# Mutational analysis of a nanobody designed against a GntR-type helix-turn-helix protein

The target was an HTH gntR-type domain-containing protein from Streptomycetaceae.

Target sequence: MNIDRSVPVWPQVADELRRRLDAGRYAAGERFPGTVDIAAEFKVSQSTAQKAVVALRKEGLLYTVLGQGSFVAEK

Starting nanobody (VHH), numbered sequentially along the chain: EVQLVESGGGLVQPGRSLTLSCAASGFTSGMNETGWYRQAPGKQRELVAAIFYRGTLYADSVKGRFTISRDNAKNSIYLQMNSLRPEDTALYYCAAIRVDEVGDAYWGQGTQVTVSS

In silico complex, binder last:
């Protein structure tokens, strides 16, 4: 994916992750990649990856199980 | 500062019911991701039930027996535990994550539930 670094980066990461979720790439209840893995894939900071994940949680697309990570929400 | 205070634990016989309560204070945006976790002696802490932004989740071992609910006006979450079994014996924790904060997980001190004949 192409990231435009002249504008805020985390919404672009969130947009790509949202597209993957909307495309059905993950089943409901499936473990979602952690912020370390997202940061590595997109070549962004962990802080940027965390902001993207937080946005998806606020949209209800992901949820967190403490000690286990992020998971794909049911529709 | 966020505080979570559990209550309602106790010693009960198998087949009985208990209601756990968790009172939360110090949240500015409410408790969007909250839940009950439990830890039995010698075991890892596990999720029992959770309320998320859009839905609930239950551990397979408690489905049909336990019900989580939330009263936003009282900043409280509840766990109704029916048909209790000895394997439900554990220290039960209320936990919360504010969805708009990174890295902040809040835990109560726990309330003991003991199911014994």
């Amino acid at each position: 994916m192409n990231i435009d670094r002249s504008v805020p980066v985390w919404p672009q990461v969130a947009d790509e992750l949202r597209r993957r979720l909307d495309a059905g790439r993950y089943a409901a209840g499936e473990r979602f990649p952690g912020t370390v893995d997202i940061a590595a894939e997109f070549k962004v900071s962990q802080s940027t990856a965390q902001k993207a994940v937080v946005a998806l949680r606020k949209e209800g697309l992901l949820y967190t199980v403490l000690g286990q990570g992020s998971f794909v929400a049911e529709k | 500062e966020v505080q979570l205070v559990e209550s309602g634990g106790g010693l009960v016989q198998p087949g009985r019911s208990l209601t756990l309560s968790c009172a939360a204070s110090g949240f500015t945006s409410g408790m969007n991701e909250t839940g009950w976790y439990r830890q039995a002696p010698g075991k890892q802490r596990e999720l029992v039930a959770a309320i998320f932004y859009r839905g609930t989740l239950y551990a397979d071992s408690v489905k049909g027996r336990f019900t989580i609910s939330r009263d936003n006006a009282k900043n409280s979450i509840y766990l109704q535990m029916n048909s209790l079994r000895p394997e439900d014996t554990a220290l039960y924790y209320c936990a919360a994550i504010r969805v708009d904060e990174v890295g902040d997980a809040y835990w109560g001190q726990g309330t003991q539930v003991t199911v014994s004949s």

All structures and binding effects were computed, and confirming them would take experiments.

Step 1. The mutation V102I in CDR3 left predicted binding essentially unchanged. Val102 lay against Gln50 in a target helix, and isoleucine made the same contact. The extra carbon found no new partner, and the starting design remained the parent sequence.

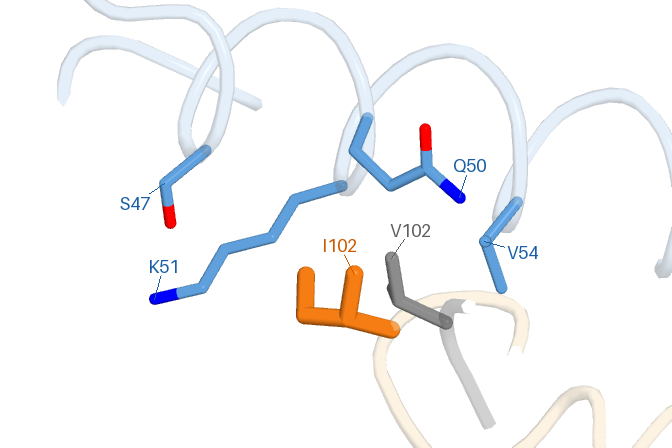
V102I beside target Ser47, Gln50, Lys51 and Val54, with the old side chain in gray, the new one in orange and target residues in blue. In every panel, a dashed line is a polar contact in that particular model; the text counts only contacts that most of the models share.

Step 2. R98W, also in CDR3, was neither favored nor disfavored by the calculation and was not kept. Both arginine and tryptophan only grazed target Arg57. That a positive charge could be exchanged for a large aromatic ring suggested that this side chain contributed little to the interface.

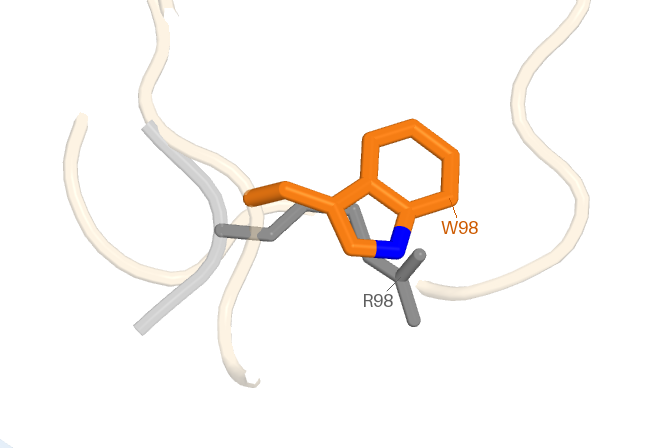
R98W, with no target residue near enough to be drawn.

Step 3. The CDR3 mutation I97T underperformed in silico and was discarded. Ile97 had rested against target Thr64 and Leu66, whereas the threonine variant could not be placed reliably on the target. A smaller, more polar side chain probably covered this patch poorly, although there were no dependable new contacts to examine.

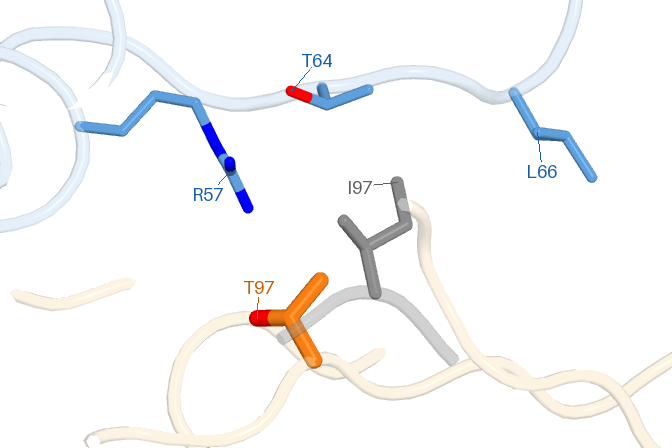
I97T with target Arg57, Thr64 and Leu66.

Step 4. With I97L at the same position, predicted binding was much stronger. Leucine retained the contacts with target Thr64 and Leu66, but it branches farther from the backbone than isoleucine and may have fitted them better. Elsewhere, binder Glu33 settled against target Arg57, binder Phe52 reached target Thr64, and binder Arg54 formed a hydrogen bond to the backbone of target Gly60. Binder Val99 lost contact with target Lys58. This variant became the parent sequence.

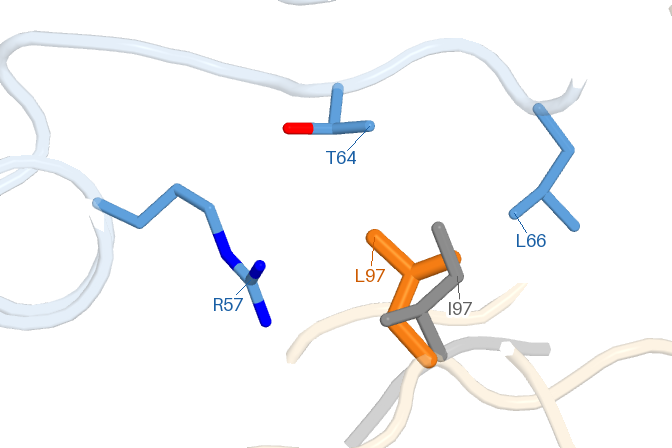
I97L with target Arg57, Thr64 and Leu66.

Step 5. L57V in CDR2 outperformed the parent sequence in silico and was carried forward. Valine, like leucine, lay against target Tyr63. Binder Phe52 shifted from target Thr64 to Ala73, while binder Asp100 gained a backbone hydrogen bond to target Gln50 and a salt bridge to target Lys58. The shorter side chain may have let the nanobody seat differently while preserving nonpolar contact with the tyrosine.

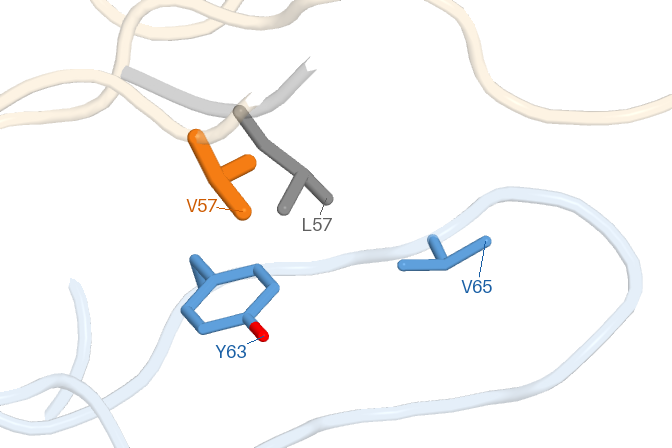
L57V beside target Tyr63 and Val65.

Step 6. Together, R54L in CDR2 and D104N in CDR3 were strongly disfavored by the calculation. Arg54 had touched target Gly60, and leucine touched both Glu59 and Gly60. Asp104 had marginal contact with target Leu66, while asparagine had no stable partner. Binder Tyr53 separated from target Arg57, and the backbone hydrogen bonds from binder Asp100 and Glu101 to target Gln50 and Arg57 disappeared. Each mutation removed a charge, but their effects could not be separated, and neither was kept.

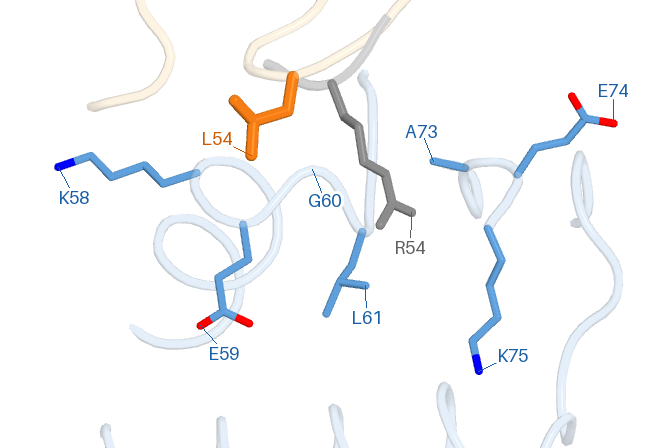
R54L among target residues including Glu59, Gly60 and Glu74.

Step 7. Y53F in CDR2 made predicted binding much weaker and was rejected. Tyr53 had contacted target Arg57 and Lys58, but phenylalanine kept only Lys58. The backbone hydrogen bonds of binder Asp100 and Glu101 were again lost, and binder Glu33 acquired hydrogen bonds to target Thr64. Since only a hydroxyl had been removed, that polar group probably helped to position the ring, and indirectly CDR3, along the basic end of the target helix.

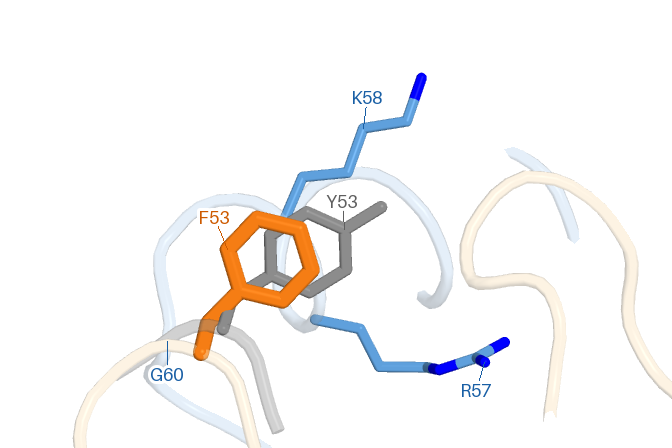
Y53F with target Arg57, Lys58 and Gly60.

Step 8. The CDR3 pair V99P and A105G was favored by the calculation, and both entered the parent sequence. Val99 had made a backbone hydrogen bond to target Arg57, whereas proline only brushed target Val54, Arg57 and Lys58. Glycine kept little of the contact between Ala105 and target Leu66. Binder Phe52 and Leu97 gained contacts with target Gly60 and Arg57, respectively, while binder Val102 left target Thr35 and Val53. Proline restricts the backbone and glycine frees it, so the benefit may have come from loop shape, though this step isolated neither mutation.

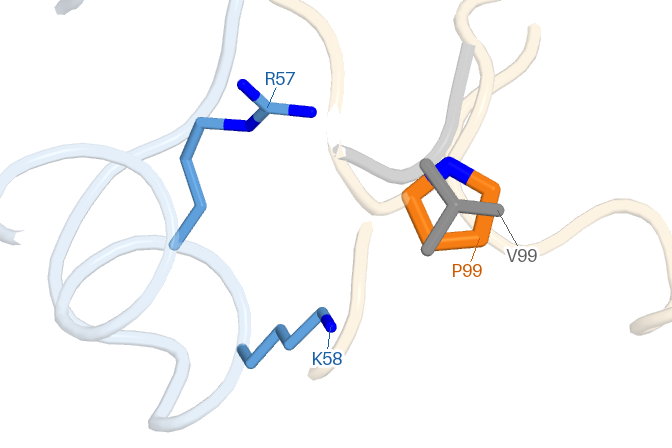
V99P beside target Arg57 and Lys58.

Step 9. V57M in CDR2 was expected to hurt binding, so valine stayed. Methionine still met target Tyr63, but binder Phe52 lost target Gly60 and Ala73, and binder Arg54 lost its hydrogen bond to the Gly60 backbone. Binder Val102 regained target Thr35. The longer side chain plausibly held the rest of CDR2 away from the surface.

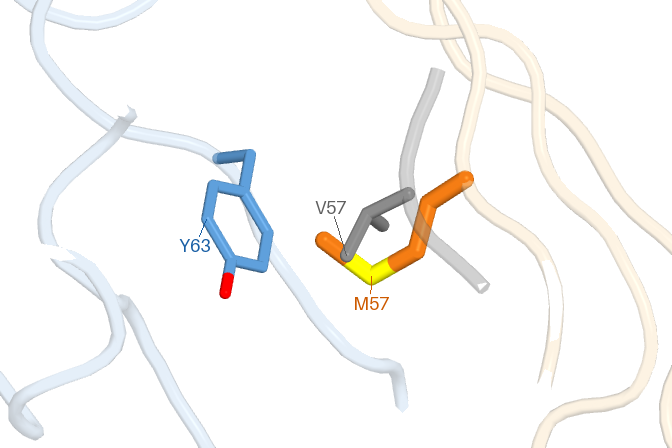
V57M beside target Tyr63.

Step 10. The CDR1 mutation E33Q underperformed by a wide margin in silico and was dropped. Glu33 had lain against target Arg57 and formed a salt bridge with it. Glutamine instead contacted target Thr64 and hydrogen-bonded to its backbone. Binder Arg54 switched from the backbone of target Gly60 and Glu74 to that of Glu59, and binder Asp100 lost its bond to target Gln50. Because glutamine is similar in size but neutral, the missing charge was the likely cause.

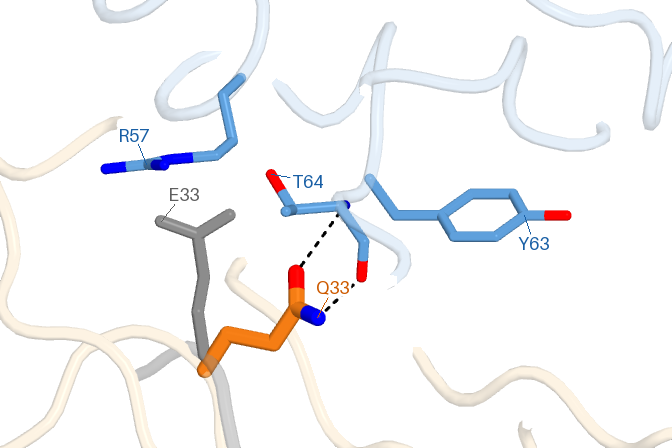
E33Q with target Arg57, Tyr63 and Thr64.

Step 11. For A95W, at the base of CDR3, predicted binding was far weaker, and the parent sequence was retained. Alanine had scarcely reached target Leu66, while tryptophan made full contact with it. However, binder Phe52 lost target Gly60, and binder Asp100 lost its backbone hydrogen bond to target Gln50. The bulky ring may have gained its local contact by displacing the wider interface.

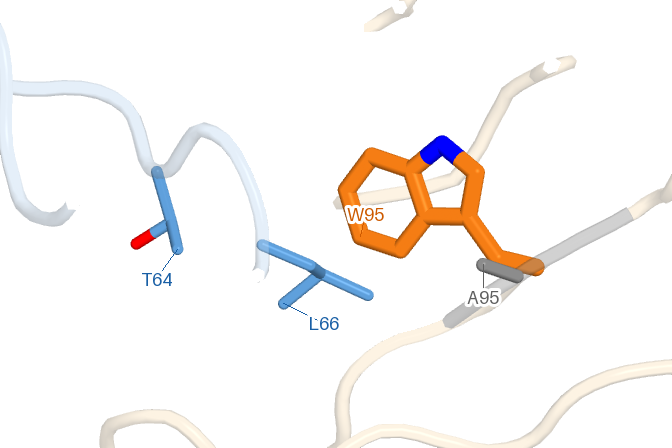
A95W beside target Thr64 and Leu66.

Step 12. Combining V57Y in CDR2 with E101Y in CDR3 weakened predicted binding, and neither was adopted. Binder Tyr57 still contacted target Tyr63. Tyr101 kept the backbone hydrogen bond to target Arg57 and added contact with target Gln50, and neighboring binder Val102 also gained contacts. In CDR2, however, Phe52 lost target Gly60 and Ala73, and Tyr53 lost target Arg57. The Phe52 losses resembled those with V57M, suggesting excess bulk at binder position 57, but the pairing left the cause unresolved.

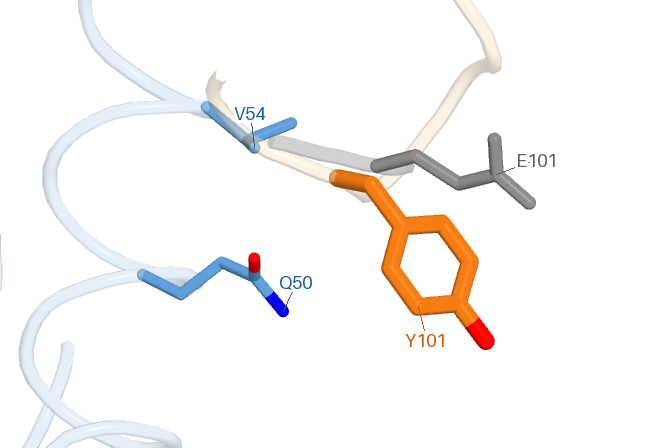
E101Y with target Gln50 and Val54.

Step 13. V57W, made alone, was heavily disfavored by the calculation and was set aside. Despite its size, tryptophan made only glancing contact with target Tyr63, against which valine had rested. Binder Phe52 again lost target Gly60 and Ala73. Together with the leucine and methionine results, this suggested that the site suited a compact side chain.

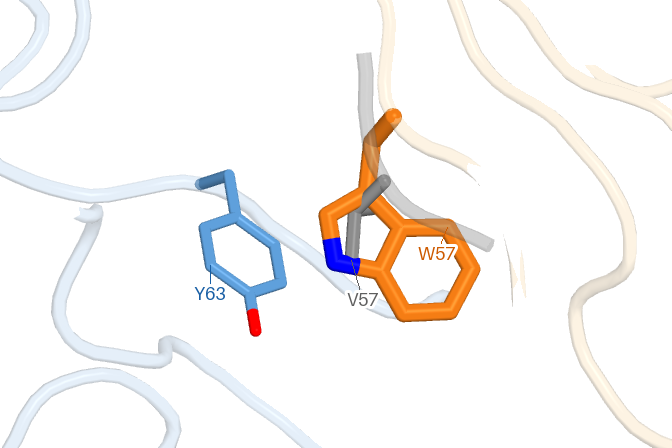
V57W beside target Tyr63.

Step 14. The CDR2 mutation Y53R was expected to hurt binding substantially, and tyrosine was retained. Arginine kept contact with target Lys58, hydrogen-bonded to its backbone and reached target Glu59, but it gave up target Arg57. Binder Phe52 lost target Gly60, binder Arg54 lost its bonds to the target backbone, and binder Glu33 picked up target Tyr63 and Thr64. A flexible positive side chain was probably a poor substitute for tyrosine beside the basic target residues Arg57 and Lys58.

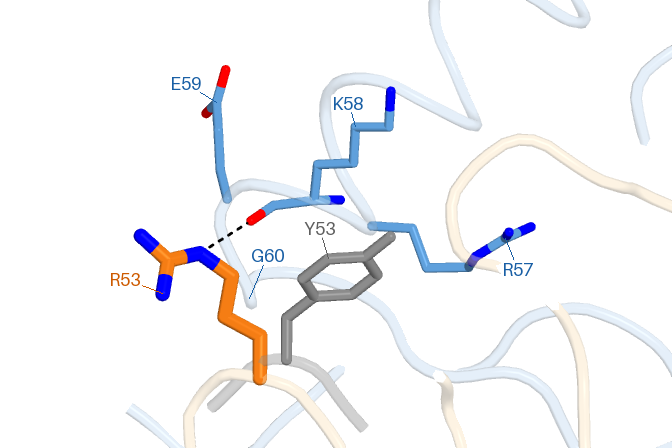
Y53R with target Arg57, Lys58, Glu59 and Gly60.

Step 15. The CDR3 reversion P99V greatly underperformed the parent sequence in silico, so proline stayed. Where proline had made only light contact, valine lay against target Arg57 and Lys58 and restored the backbone hydrogen bond to Arg57. Yet binder Phe52 and Arg54 lost interactions with target Gly60, and binder Tyr53 lost target Arg57. With Gly105 unchanged, this step isolated a benefit of Pro99 in that background, probably through a CDR3 conformation that allowed CDR2 to seat well.

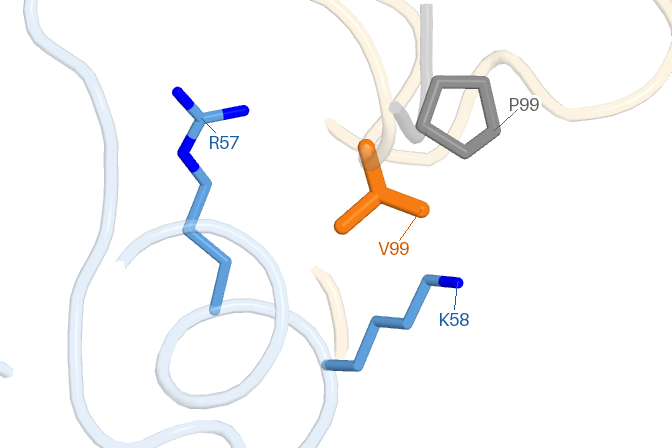
P99V beside target Arg57 and Lys58.

Step 16. D104Y in CDR3 performed about as well as the parent sequence in silico and was not carried forward. Both side chains only skimmed target Leu66. Binder Val102 gained interactions with target Thr35, Gln50 and Val53, while binder Phe52, Tyr53 and Asp100 lost theirs with target Gly60, Arg57 and Gln50, respectively. These shifts may have offset one another, and the charge at binder position 104 appeared dispensable.

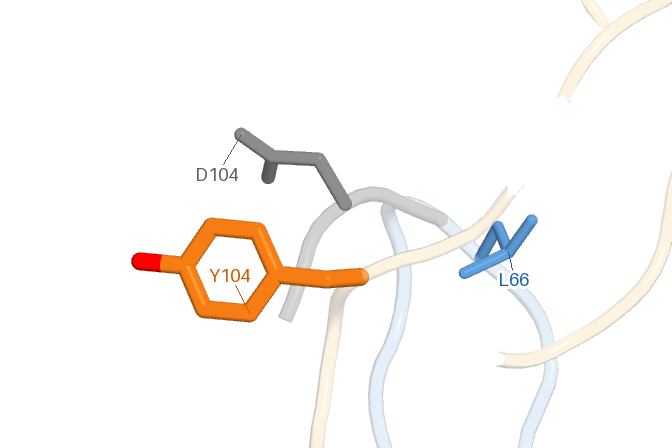
D104Y with target Leu66.

Step 17. With A95I and L97V together in CDR3, predicted binding was much weaker, and both were rejected. Leu97 had spanned target Arg57, Thr64 and Leu66, with binder Ala95 at the fringe of Leu66. The variant yielded no reliable model of the complex, so new contacts could not explain the result. Valine branches close to the backbone, like the less favored isoleucine and threonine at position 97, but added bulk at position 95 could also have been responsible.

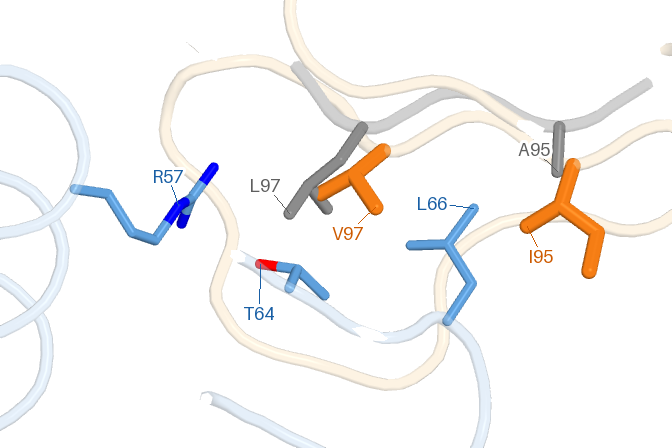
L97V and A95I with target Arg57, Thr64 and Leu66.

Step 18. F52Y in CDR2 was expected neither to help nor to hurt, and the parent sequence stood. Tyrosine kept the contacts of phenylalanine with target Gly60, Tyr63 and Ala73, and binder Glu33 gained a hydrogen bond to target Thr64. The shared aromatic ring appeared to supply the useful contact, with the hydroxyl simply tolerated.

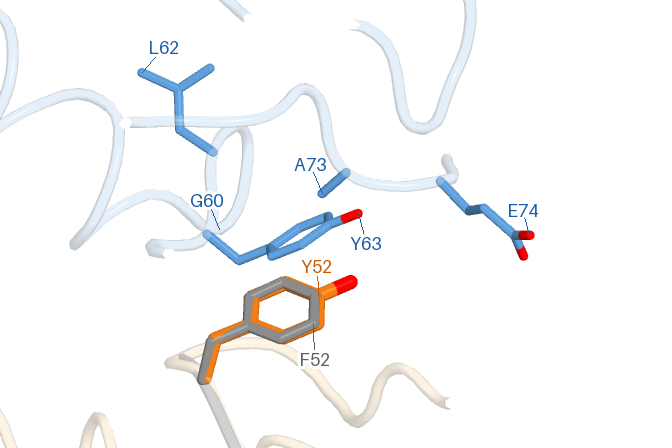
F52Y among target Gly60, Leu62, Tyr63, Ala73 and Glu74.

The best design was the parent sequence established in step 8, carrying L57V, I97L, V99P and A105G. It far outperformed the starting nanobody in silico, and its interface was predicted with confidence.

Final sequence: EVQLVESGGGLVQPGRSLTLSCAASGFTSGMNETGWYRQAPGKQRELVAAIFYRGTVYADSVKGRFTISRDNAKNSIYLQMNSLRPEDTALYYCAALRPDEVGDGYWGQGTQVTVSS

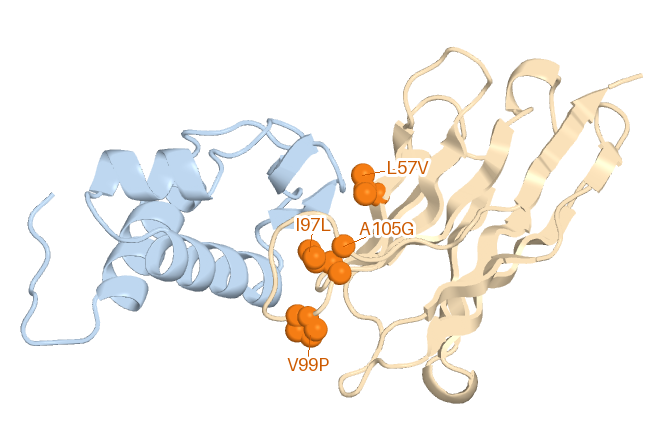
The whole final complex, with the target in pale blue, the binder in pale orange and side chains that differ from the start as orange spheres.

Overall, the predictions favored a binder that engaged target Arg57 and Lys58 with acidic and polar groups. Arg57 was held by a negative charge at binder position 33, a tyrosine at 53 and backbone hydrogen bonds from binder Arg98 and Glu101, while binder Asp100 paired with Lys58. Along target Tyr63 to Leu66, the calculation preferred closely fitting, largely nonpolar binder side chains: an aromatic ring at 52, a compact valine at 57 and leucine at 97. Proline was preferred at binder position 99 despite little direct contact. Binder Arg54 bonded to the target backbone, and framework Tyr37, Leu47 and Trp107 covered target Val65 and Leu66, although none of these, nor Asp100, was tested individually.

The predictions argued against neutralizing binder Glu33, replacing Tyr53 with phenylalanine or arginine, placing threonine at 97, or adding bulk at 57 or 95. The single mutations tried at binder positions 98, 102 and 104 made little difference. Extra contact at a mutated residue was repeatedly disfavored when CDR2 lost contacts around target Gly60 in exchange.